The target is the 5'-3' exonuclease domain of flap endonuclease Xni from Pseudoalteromonas translucida.

Target sequence: EQKKLVEFWAFAGDKTNDIPGVKGIGTKSAQLLVNNYSSVEDALNDDALSASLRKKLTENMDMYVISKQLVSLRTDINLGFSLKQLRL

Starting antibody Fv, numbered sequentially along each chain: VH: QVQLVQSGAEVKKPGASVKVSCKASGYTFTKGAIHWVRQAPGQGLEWMGWIYPGSGNTNYAQKVQGRVTMTADTSTSTAYMDLRSLRSDDTAVYYCARDYSVFGLDVWGQGTTVTVSS VL: DIVMTQTPLSLSVTPGQPASISCKSSQSLVDVDGTDYLYWYLQKPGQPPQLLIYEASNRASGVPDRFSGSGSGTDFTLKISRVEAEDVGIYYCMQEIRARHTFGQGTKVEIK

Every structure and effect on binding described here comes from computation, not from an experiment.

## Mutant 1

Heavy Gly32 grazes target Thr58 and Glu59, and heavy Tyr52 rests against Thr58. What do heavy Gly32Ile and Tyr52Lys do?

Result: The mutant ranks lower than the starting design, which remains the template. No reliable pose emerges. Losing the ring against target Thr58 may contribute.

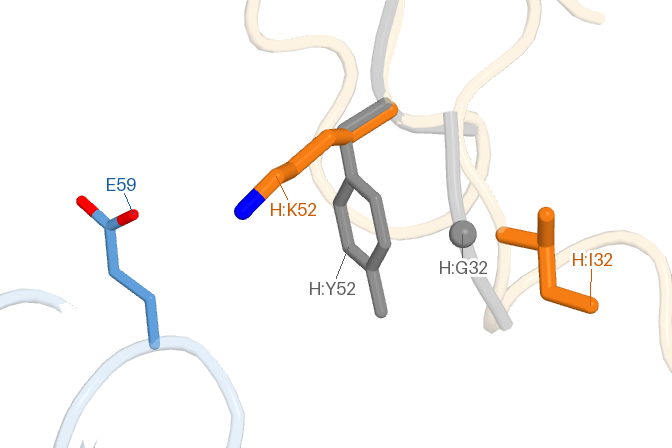
Heavy Gly32Ile and Tyr52Lys are overlaid near target Glu59, with old side chains gray, new ones orange and target residues blue. Each close-up shows one of several predicted models, with close polar atoms joined by dashes; the text goes by what most predictions agree on, which may be fewer bonds.

## Mutant 2

In CDR-L3, light Arg98 leans on target Asp47, and the backbones of light Arg98 and Ala99 hydrogen-bond to target Arg54 and Asp47, respectively. How do light Arg98Trp and Ala99Phe fare?

Result: Predicted binding is about the same, but the antibody docks differently. Both rings meet target Phe8, perhaps offsetting the lost contacts.

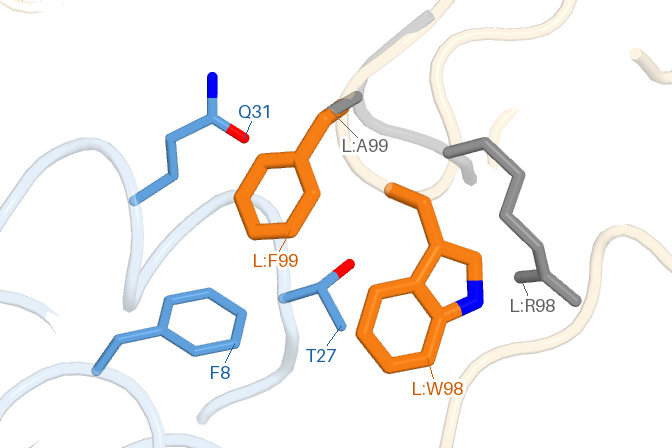
Light Arg98Trp and Ala99Phe appear with target Phe8, Thr27 and Gln31.

## Mutant 3

In CDR-L1, light Asp33 brushes target Ser52, while light Tyr37 lies against target Ala51 and Lys55. What about light Asp33Glu and Tyr37Arg?

Result: Predicted binding is slightly weaker, and the pose is uncertain. In this template, arginine may sit poorly beside the positive target Lys55.

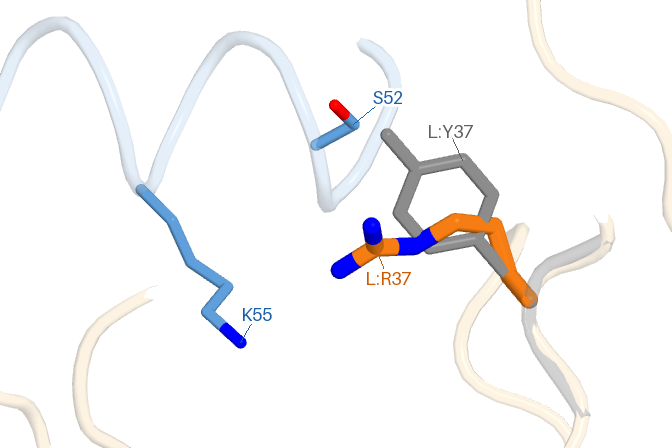
Light Tyr37Arg is shown with target Ser52 and Lys55.

## Mutant 4

Heavy Gly32 skims target Thr58 and Glu59, and light His101 just reaches target Arg54. What follows from heavy Gly32His and light His101Tyr?

Result: The mutant ranks slightly higher and becomes the template. Light Tyr101 hydrogen-bonds to target Lys55, while heavy His32 only grazes target Glu59. The new bond may help, though neither mutation is tested alone. Light Asp1 also comes close to the like-charged target Asp47.

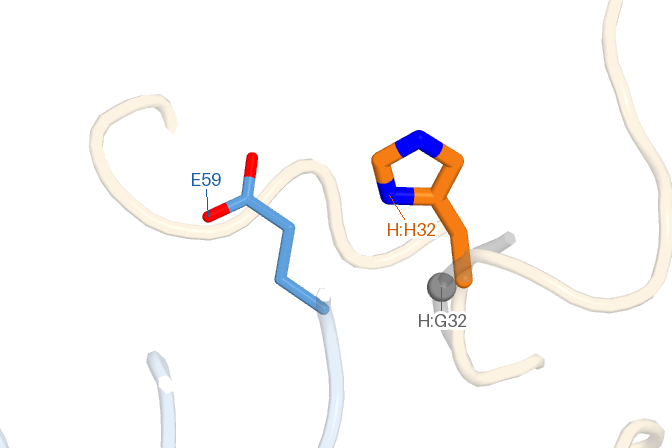
Heavy Gly32His appears beside target Glu59.

## Mutant 5

Heavy Ser101, in CDR-H3, hydrogen-bonds to target Lys55 and Glu59, and light Arg98 contacts target Asp47 and Arg54. How do heavy Ser101Tyr and light Arg98Lys compare?

Result: Predicted binding is far weaker, with no dependable pose. Lysine keeps the charge, so suspicion falls on tyrosine crowding the serine's site, but either could matter.

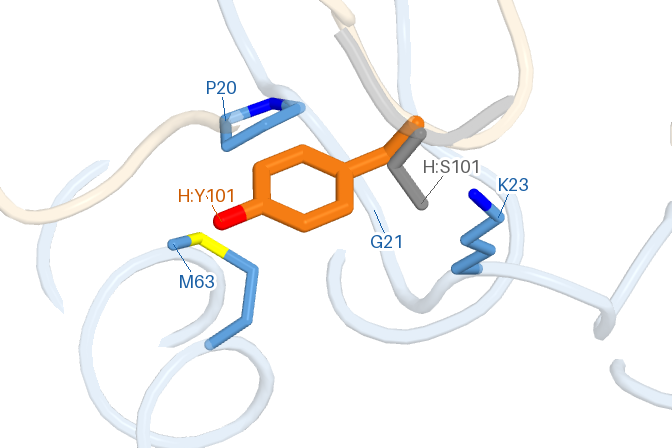
Heavy Ser101Tyr is drawn with target Pro20, Lys23 and Met63.

## Mutant 6

Light Glu96 forms a salt bridge with target Lys55, and the backbones of light Glu96 and Ile97 bond to target Arg54. What happens with light Glu96Tyr and Ile97Tyr?

Result: The mutant ranks far lower and cannot be placed confidently. Removing a negative partner for target Lys55 is a plausible cause.

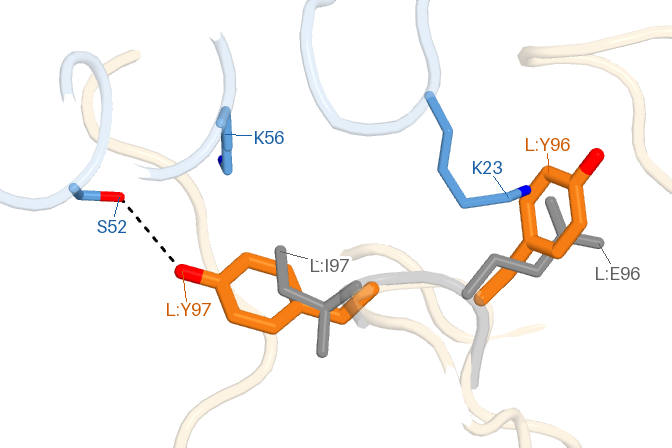
Light Glu96Tyr and Ile97Tyr appear with target Lys23, Ser52 and Lys56.

## Mutant 7

Light Glu96 pairs with target Lys55, and light Arg98 rests on target Asp47. What do the smaller residues of light Glu96Asn and Arg98Gly do?

Result: They are predicted to impair binding greatly, leaving the pose unresolved. The acid is again missing, and glycine may loosen the loop.

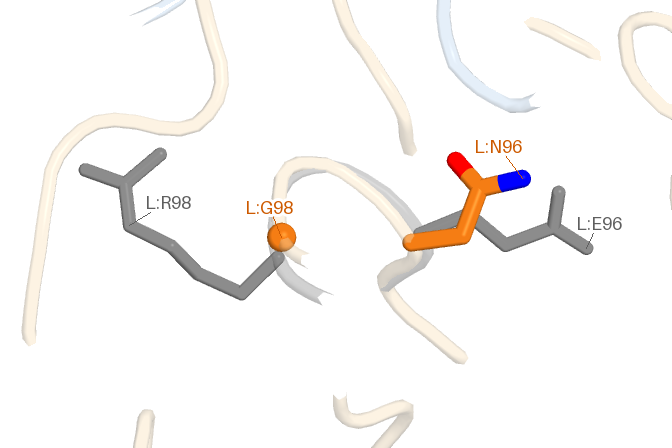
Light Glu96Asn and Arg98Gly have no target residue near enough to draw.

## Mutant 8

Heavy Lys31 makes a salt bridge with target Asp62, while light Arg98 meets target Asp47 and Arg54. How do heavy Lys31Tyr and light Arg98Asn rank?

Result: About level with the template, in a different pose. Heavy Tyr31 settles against target Pro20, Met63, Ile66 and Leu70, so hydrophobic contact may compensate for the salt bridge.

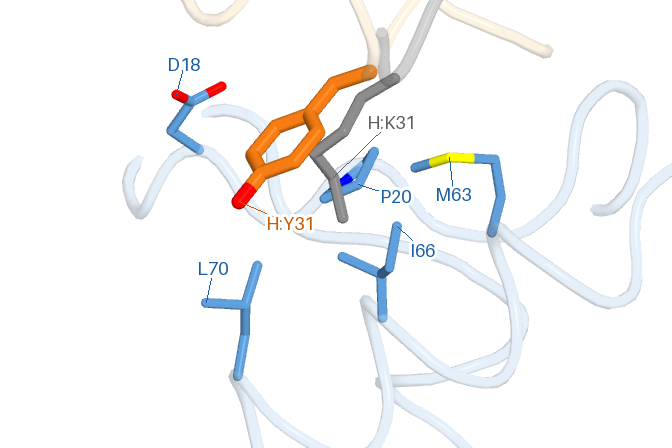
Heavy Lys31Tyr is shown among target Pro20, Met63, Ile66 and Leu70.

## Mutant 9

The backbone of light Ala99 bonds to target Asp47, and light Tyr101 bonds to target Lys55. What comes of light Ala99Thr and Tyr101Trp?

Result: By the model, this mutant is far less likely to bind, and its pose is unreliable. Tryptophan is bulkier and lacks tyrosine's hydroxyl, which may cost the bond to target Lys55.

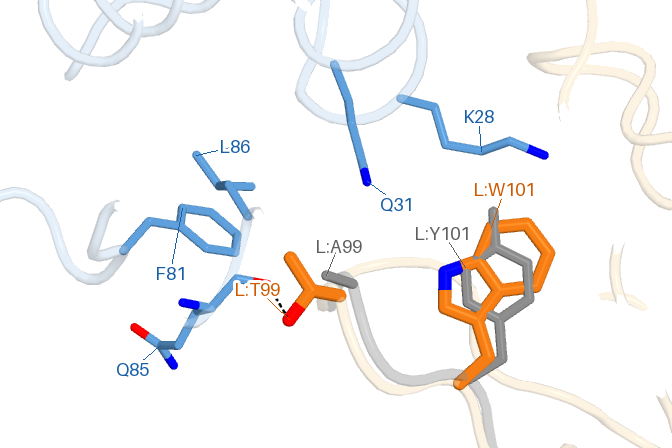
Light Ala99Thr and Tyr101Trp appear with target Lys28, Gln31 and Phe81.

## Mutant 10

Heavy Trp50 and light Val32 make only glancing contact with target Leu44 and Ser50, respectively. What about heavy Trp50Gln and light Val32Thr?

Result: The ranking hardly moves. In a shifted pose, heavy Gln50 has no lasting contact and light Thr32 brushes target Ser29 and Leu32. The old residues probably contribute little in this template.

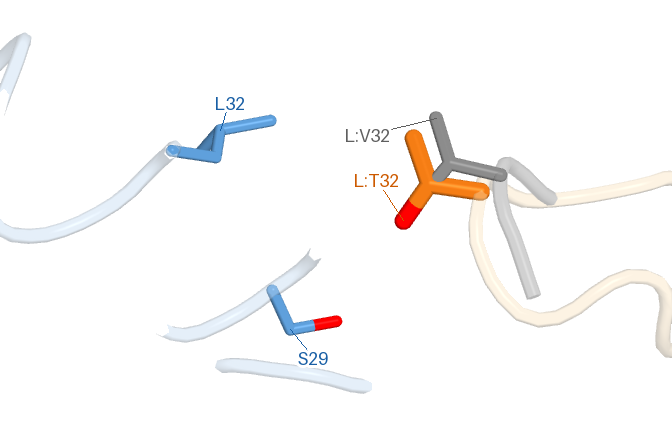
Light Val32Thr is drawn with target Ser29 and Leu32.

## Mutant 11

Heavy Ser101 and light Tyr101 bond to target Lys55, light Val32 skims target Ser50, and light Arg98 lies on target Asp47. What does heavy Ser101Tyr do alongside light Val32Asn, Arg98Asp and Tyr101Asn?

Result: Predicted binding is essentially unchanged, but the pose differs. Heavy Tyr101 hydrogen-bonds to target Lys28 and Asn35, light Asn32 to target Ala12 and Gly13, and light Asn101 to target Arg87. These bonds may substitute for the old ones.

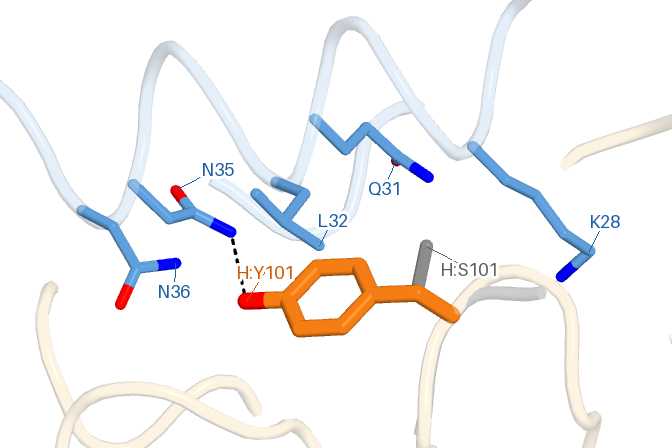
Heavy Ser101Tyr appears with target Lys28, Gln31, Leu32 and Asn35.

## Mutant 12

Heavy Tyr52 contacts target Thr58 and Met61, heavy Ser101 bonds to target Lys55 and Glu59, and light Arg98 and Ala99 meet target Asp47. How do heavy Tyr52Asn and Ser101Arg fare with light Arg98Tyr and Ala99Arg?

Result: The mutant ranks far lower. With several contacts disturbed and no trustworthy pose, no single cause stands out.

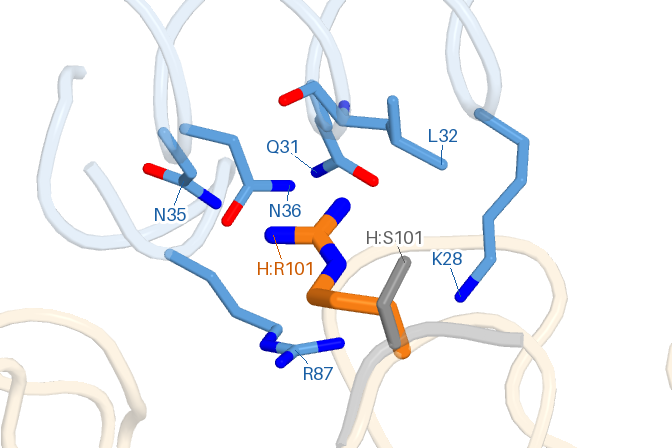
Heavy Ser101Arg is shown with target Lys28, Gln31, Asn35 and Arg87.

## Mutant 13

Heavy Lys31 pairs with target Asp62, and heavy Tyr52 covers target Thr58 and Met61. Heavy Asn57 and light Val32 graze the target around Leu44 and Ser50, respectively. What follows from heavy Lys31Arg, Tyr52Asn and Asn57Lys plus light Val32Tyr?

Result: Predicted binding is much weaker, without a settled pose. Every replacement of heavy Tyr52 so far accompanies a drop, suggesting that its ring matters.

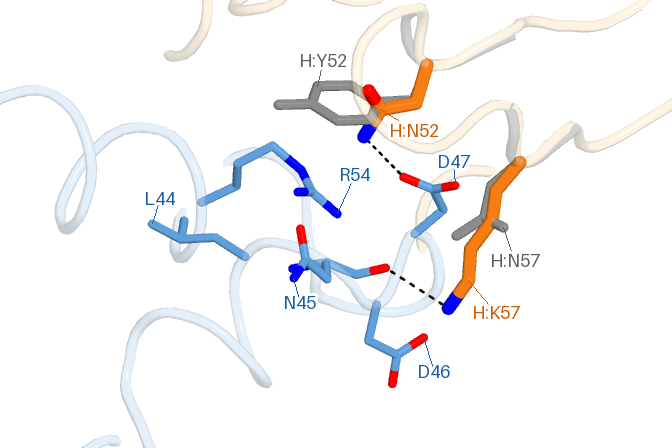
Heavy Tyr52Asn and Asn57Lys appear with target Leu44, Asp47 and Arg54.

## Mutant 14

Heavy Ser55, in CDR-H2, touches target Met61, while heavy Tyr100, in CDR-H3, has no consistent contact. What do heavy Ser55Asn and Tyr100Thr do?

Result: Predicted binding is far stronger, and this becomes the template. The pose shifts: heavy Asn55 holds no contact, but the backbone of heavy Thr100 bonds to target Lys55, replacing the bond from heavy Ser101. Heavy His32 now bonds to target Glu59, and heavy Trp50 lies against target Arg54. Shedding the bulky ring may let CDR-H3 seat better, though the two mutations are not separated.

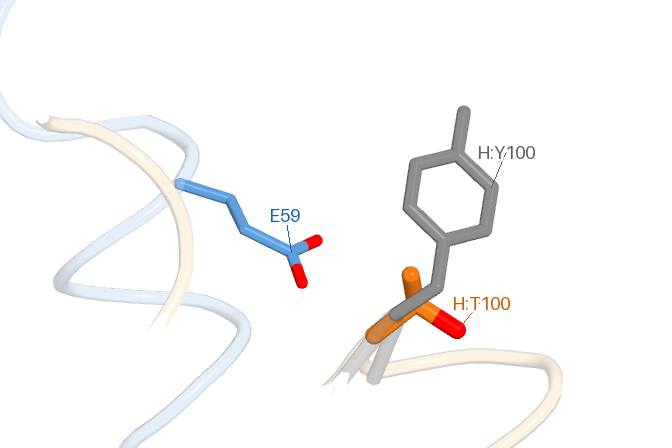
Heavy Tyr100Thr is drawn with target Glu59.

## Mutant 15

Heavy Trp50 rests on target Arg54. Heavy Asn57, light Asp31 and light Arg98 hydrogen-bond to target Asn45, Ser50 and Ala48, respectively. What about heavy Trp50Ile and Asn57Leu with light Asp31Thr and Arg98Leu?

Result: The set is predicted to impair binding severely, and the pose is doubtful. Losing the tryptophan's broad face along with several polar contacts may be too much.

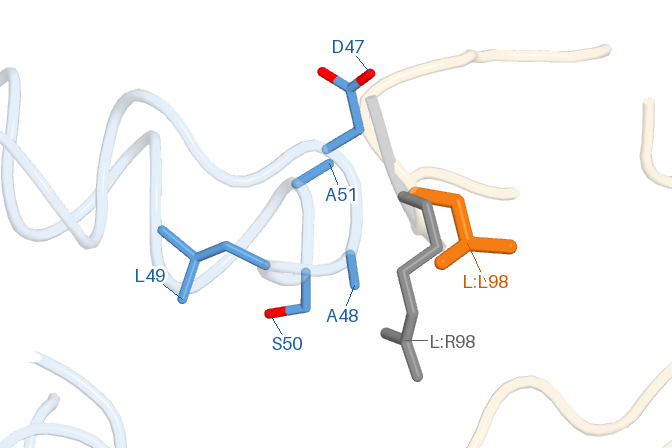
Light Arg98Leu appears beside target Asp47 through Ala51.

## Mutant 16

Heavy His32 and Ser101 both hydrogen-bond to target Glu59. How do heavy His32Ala and Ser101Trp rank?

Result: Far lower, with no convincing pose. Alanine cannot supply a side-chain hydrogen bond, and tryptophan probably overfills the serine's space in this pose.

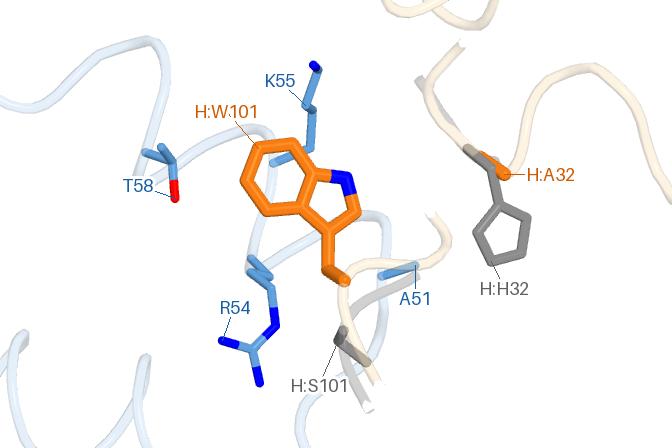
Heavy His32Ala and Ser101Trp are shown with target Ala51, Arg54, Lys55 and Thr58.

## Mutant 17

Heavy Asn57 bonds to target Asn45, light Asp33 skims target Ser52 and Lys56, light Tyr37 bonds to target Ser52, and light Ala60 has no stable contact. What happens with heavy Asn57Leu and light Asp33Glu, Tyr37Arg and Ala60Phe?

Result: The mutant ranks slightly higher and is the new template. Heavy Leu57 nestles against target Leu44, while light Phe60 makes no lasting contact. Light Glu33 and Arg37 both bond to target Ser52. The longer acid also forms a salt bridge with target Lys56, perhaps offsetting the arginine's like charge nearby. This same pair ranks slightly lower in mutant 3, so its effect seems to depend on context.

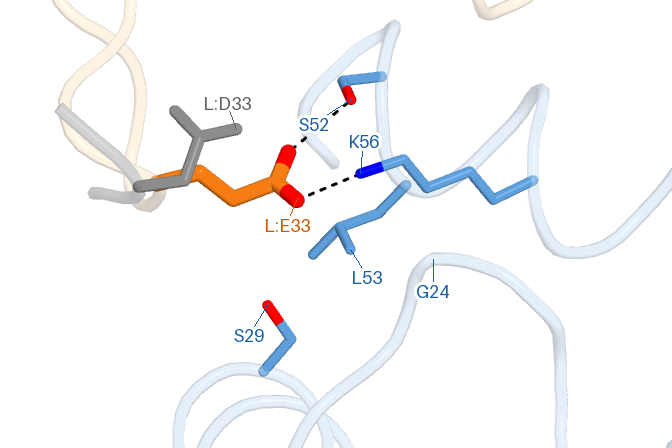
Light Asp33Glu appears with target Ser29, Ser52, Leu53 and Lys56.

## Mutant 18

Heavy Trp50, heavy Leu57 and light Arg98 lie against target Arg54, Leu44 and Ala48, respectively, and heavy Asp99 pairs with target Lys55. What comes of heavy Trp50Gln, Leu57Asn and Asp99Gln with light Arg98Leu?

Result: The model finds binding far less likely and offers no firm pose. The lost salt bridge is a plausible cause, and heavy Trp50 may matter more now than in mutant 10.

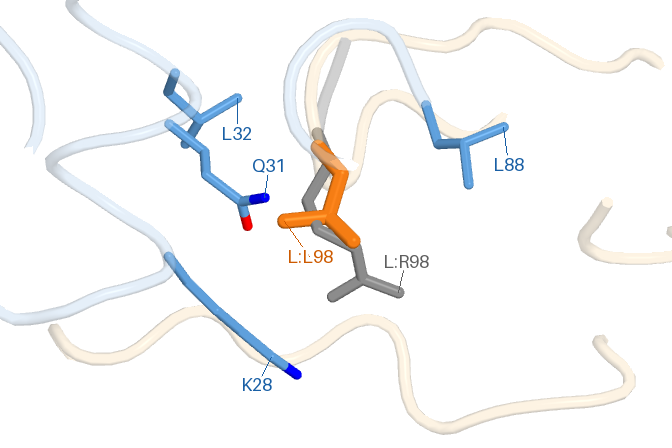
Light Arg98Leu is drawn with target Lys28, Gln31, Leu32 and Leu88.

## Mutant 19

Light Arg37 bonds to target Ser52 near target Lys56, and light Ile97 shares a backbone-to-backbone hydrogen bond with target Ala51. How do light Arg37Lys and Ile97Leu compare?

Result: Predicted binding is about the same, so the template stays. Light Lys37 only brushes target Ser52, light Leu97 keeps the backbone bond, and light Val32 gains contact with target Leu53. These small changes may cancel.

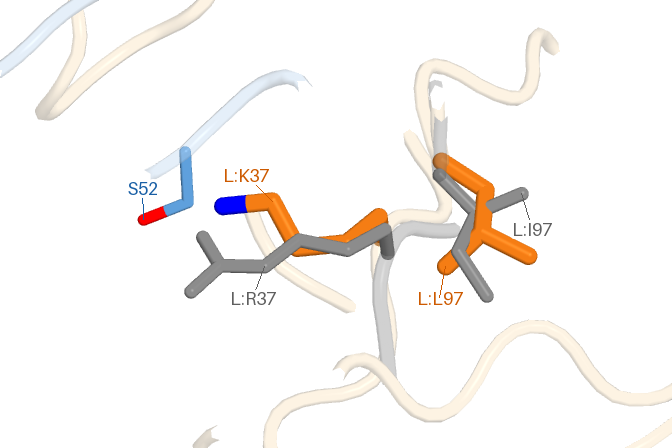
Light Arg37Lys and Ile97Leu appear with target Ser52.

## What the predictions favor

The best design is mutant 17, which ranks far higher than the start. It carries heavy Gly32His, Ser55Asn, Asn57Leu and Tyr100Thr, and light Asp33Glu, Tyr37Arg, Ala60Phe and His101Tyr.

Final sequence: VH: QVQLVQSGAEVKKPGASVKVSCKASGYTFTKHAIHWVRQAPGQGLEWMGWIYPGNGLTNYAQKVQGRVTMTADTSTSTAYMDLRSLRSDDTAVYYCARDTSVFGLDVWGQGTTVTVSS VL: DIVMTQTPLSLSVTPGQPASISCKSSQSLVDVEGTDRLYWYLQKPGQPPQLLIYEASNRFSGVPDRFSGSGSGTDFTLKISRVEAEDVGIYYCMQEIRARYTFGQGTKVEIK

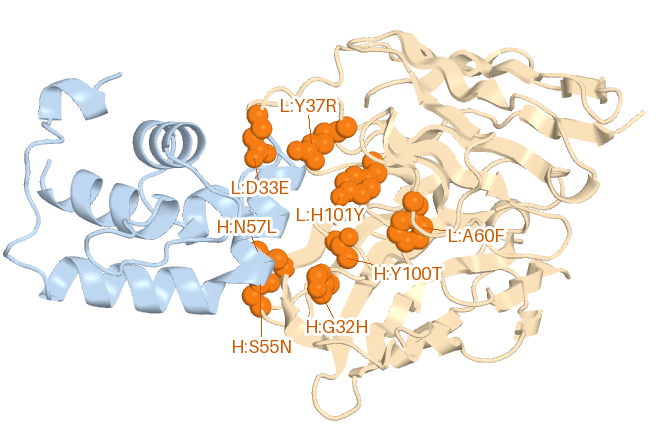
The final complex shows the target in pale blue and the antibody in pale orange, with mutated side chains as orange spheres.

Because the mutations come in groups, the lessons for single positions are inferences. The predictions favor acids facing the target's lysines: heavy Asp99 and light Glu96 for Lys55, and light Glu33 for Lys56. Light Tyr101 and the backbone of a compact heavy Thr100 add hydrogen bonds to target Lys55.

Target Glu59 suits hydrogen-bond donors, here heavy His32 and the small heavy Ser101. Aromatic heavy Trp50 and Tyr52 cover target Arg54 and Thr58, and hydrophobic heavy Leu57 meets target Leu44. The backbones of light Ile97 and Ala99 hold target Ala51 and Asp47.

To keep this pose, the predictions argue against neutralizing the acids around target Lys55, removing the ring of heavy Tyr52, or putting a bulky residue in place of heavy Ser101.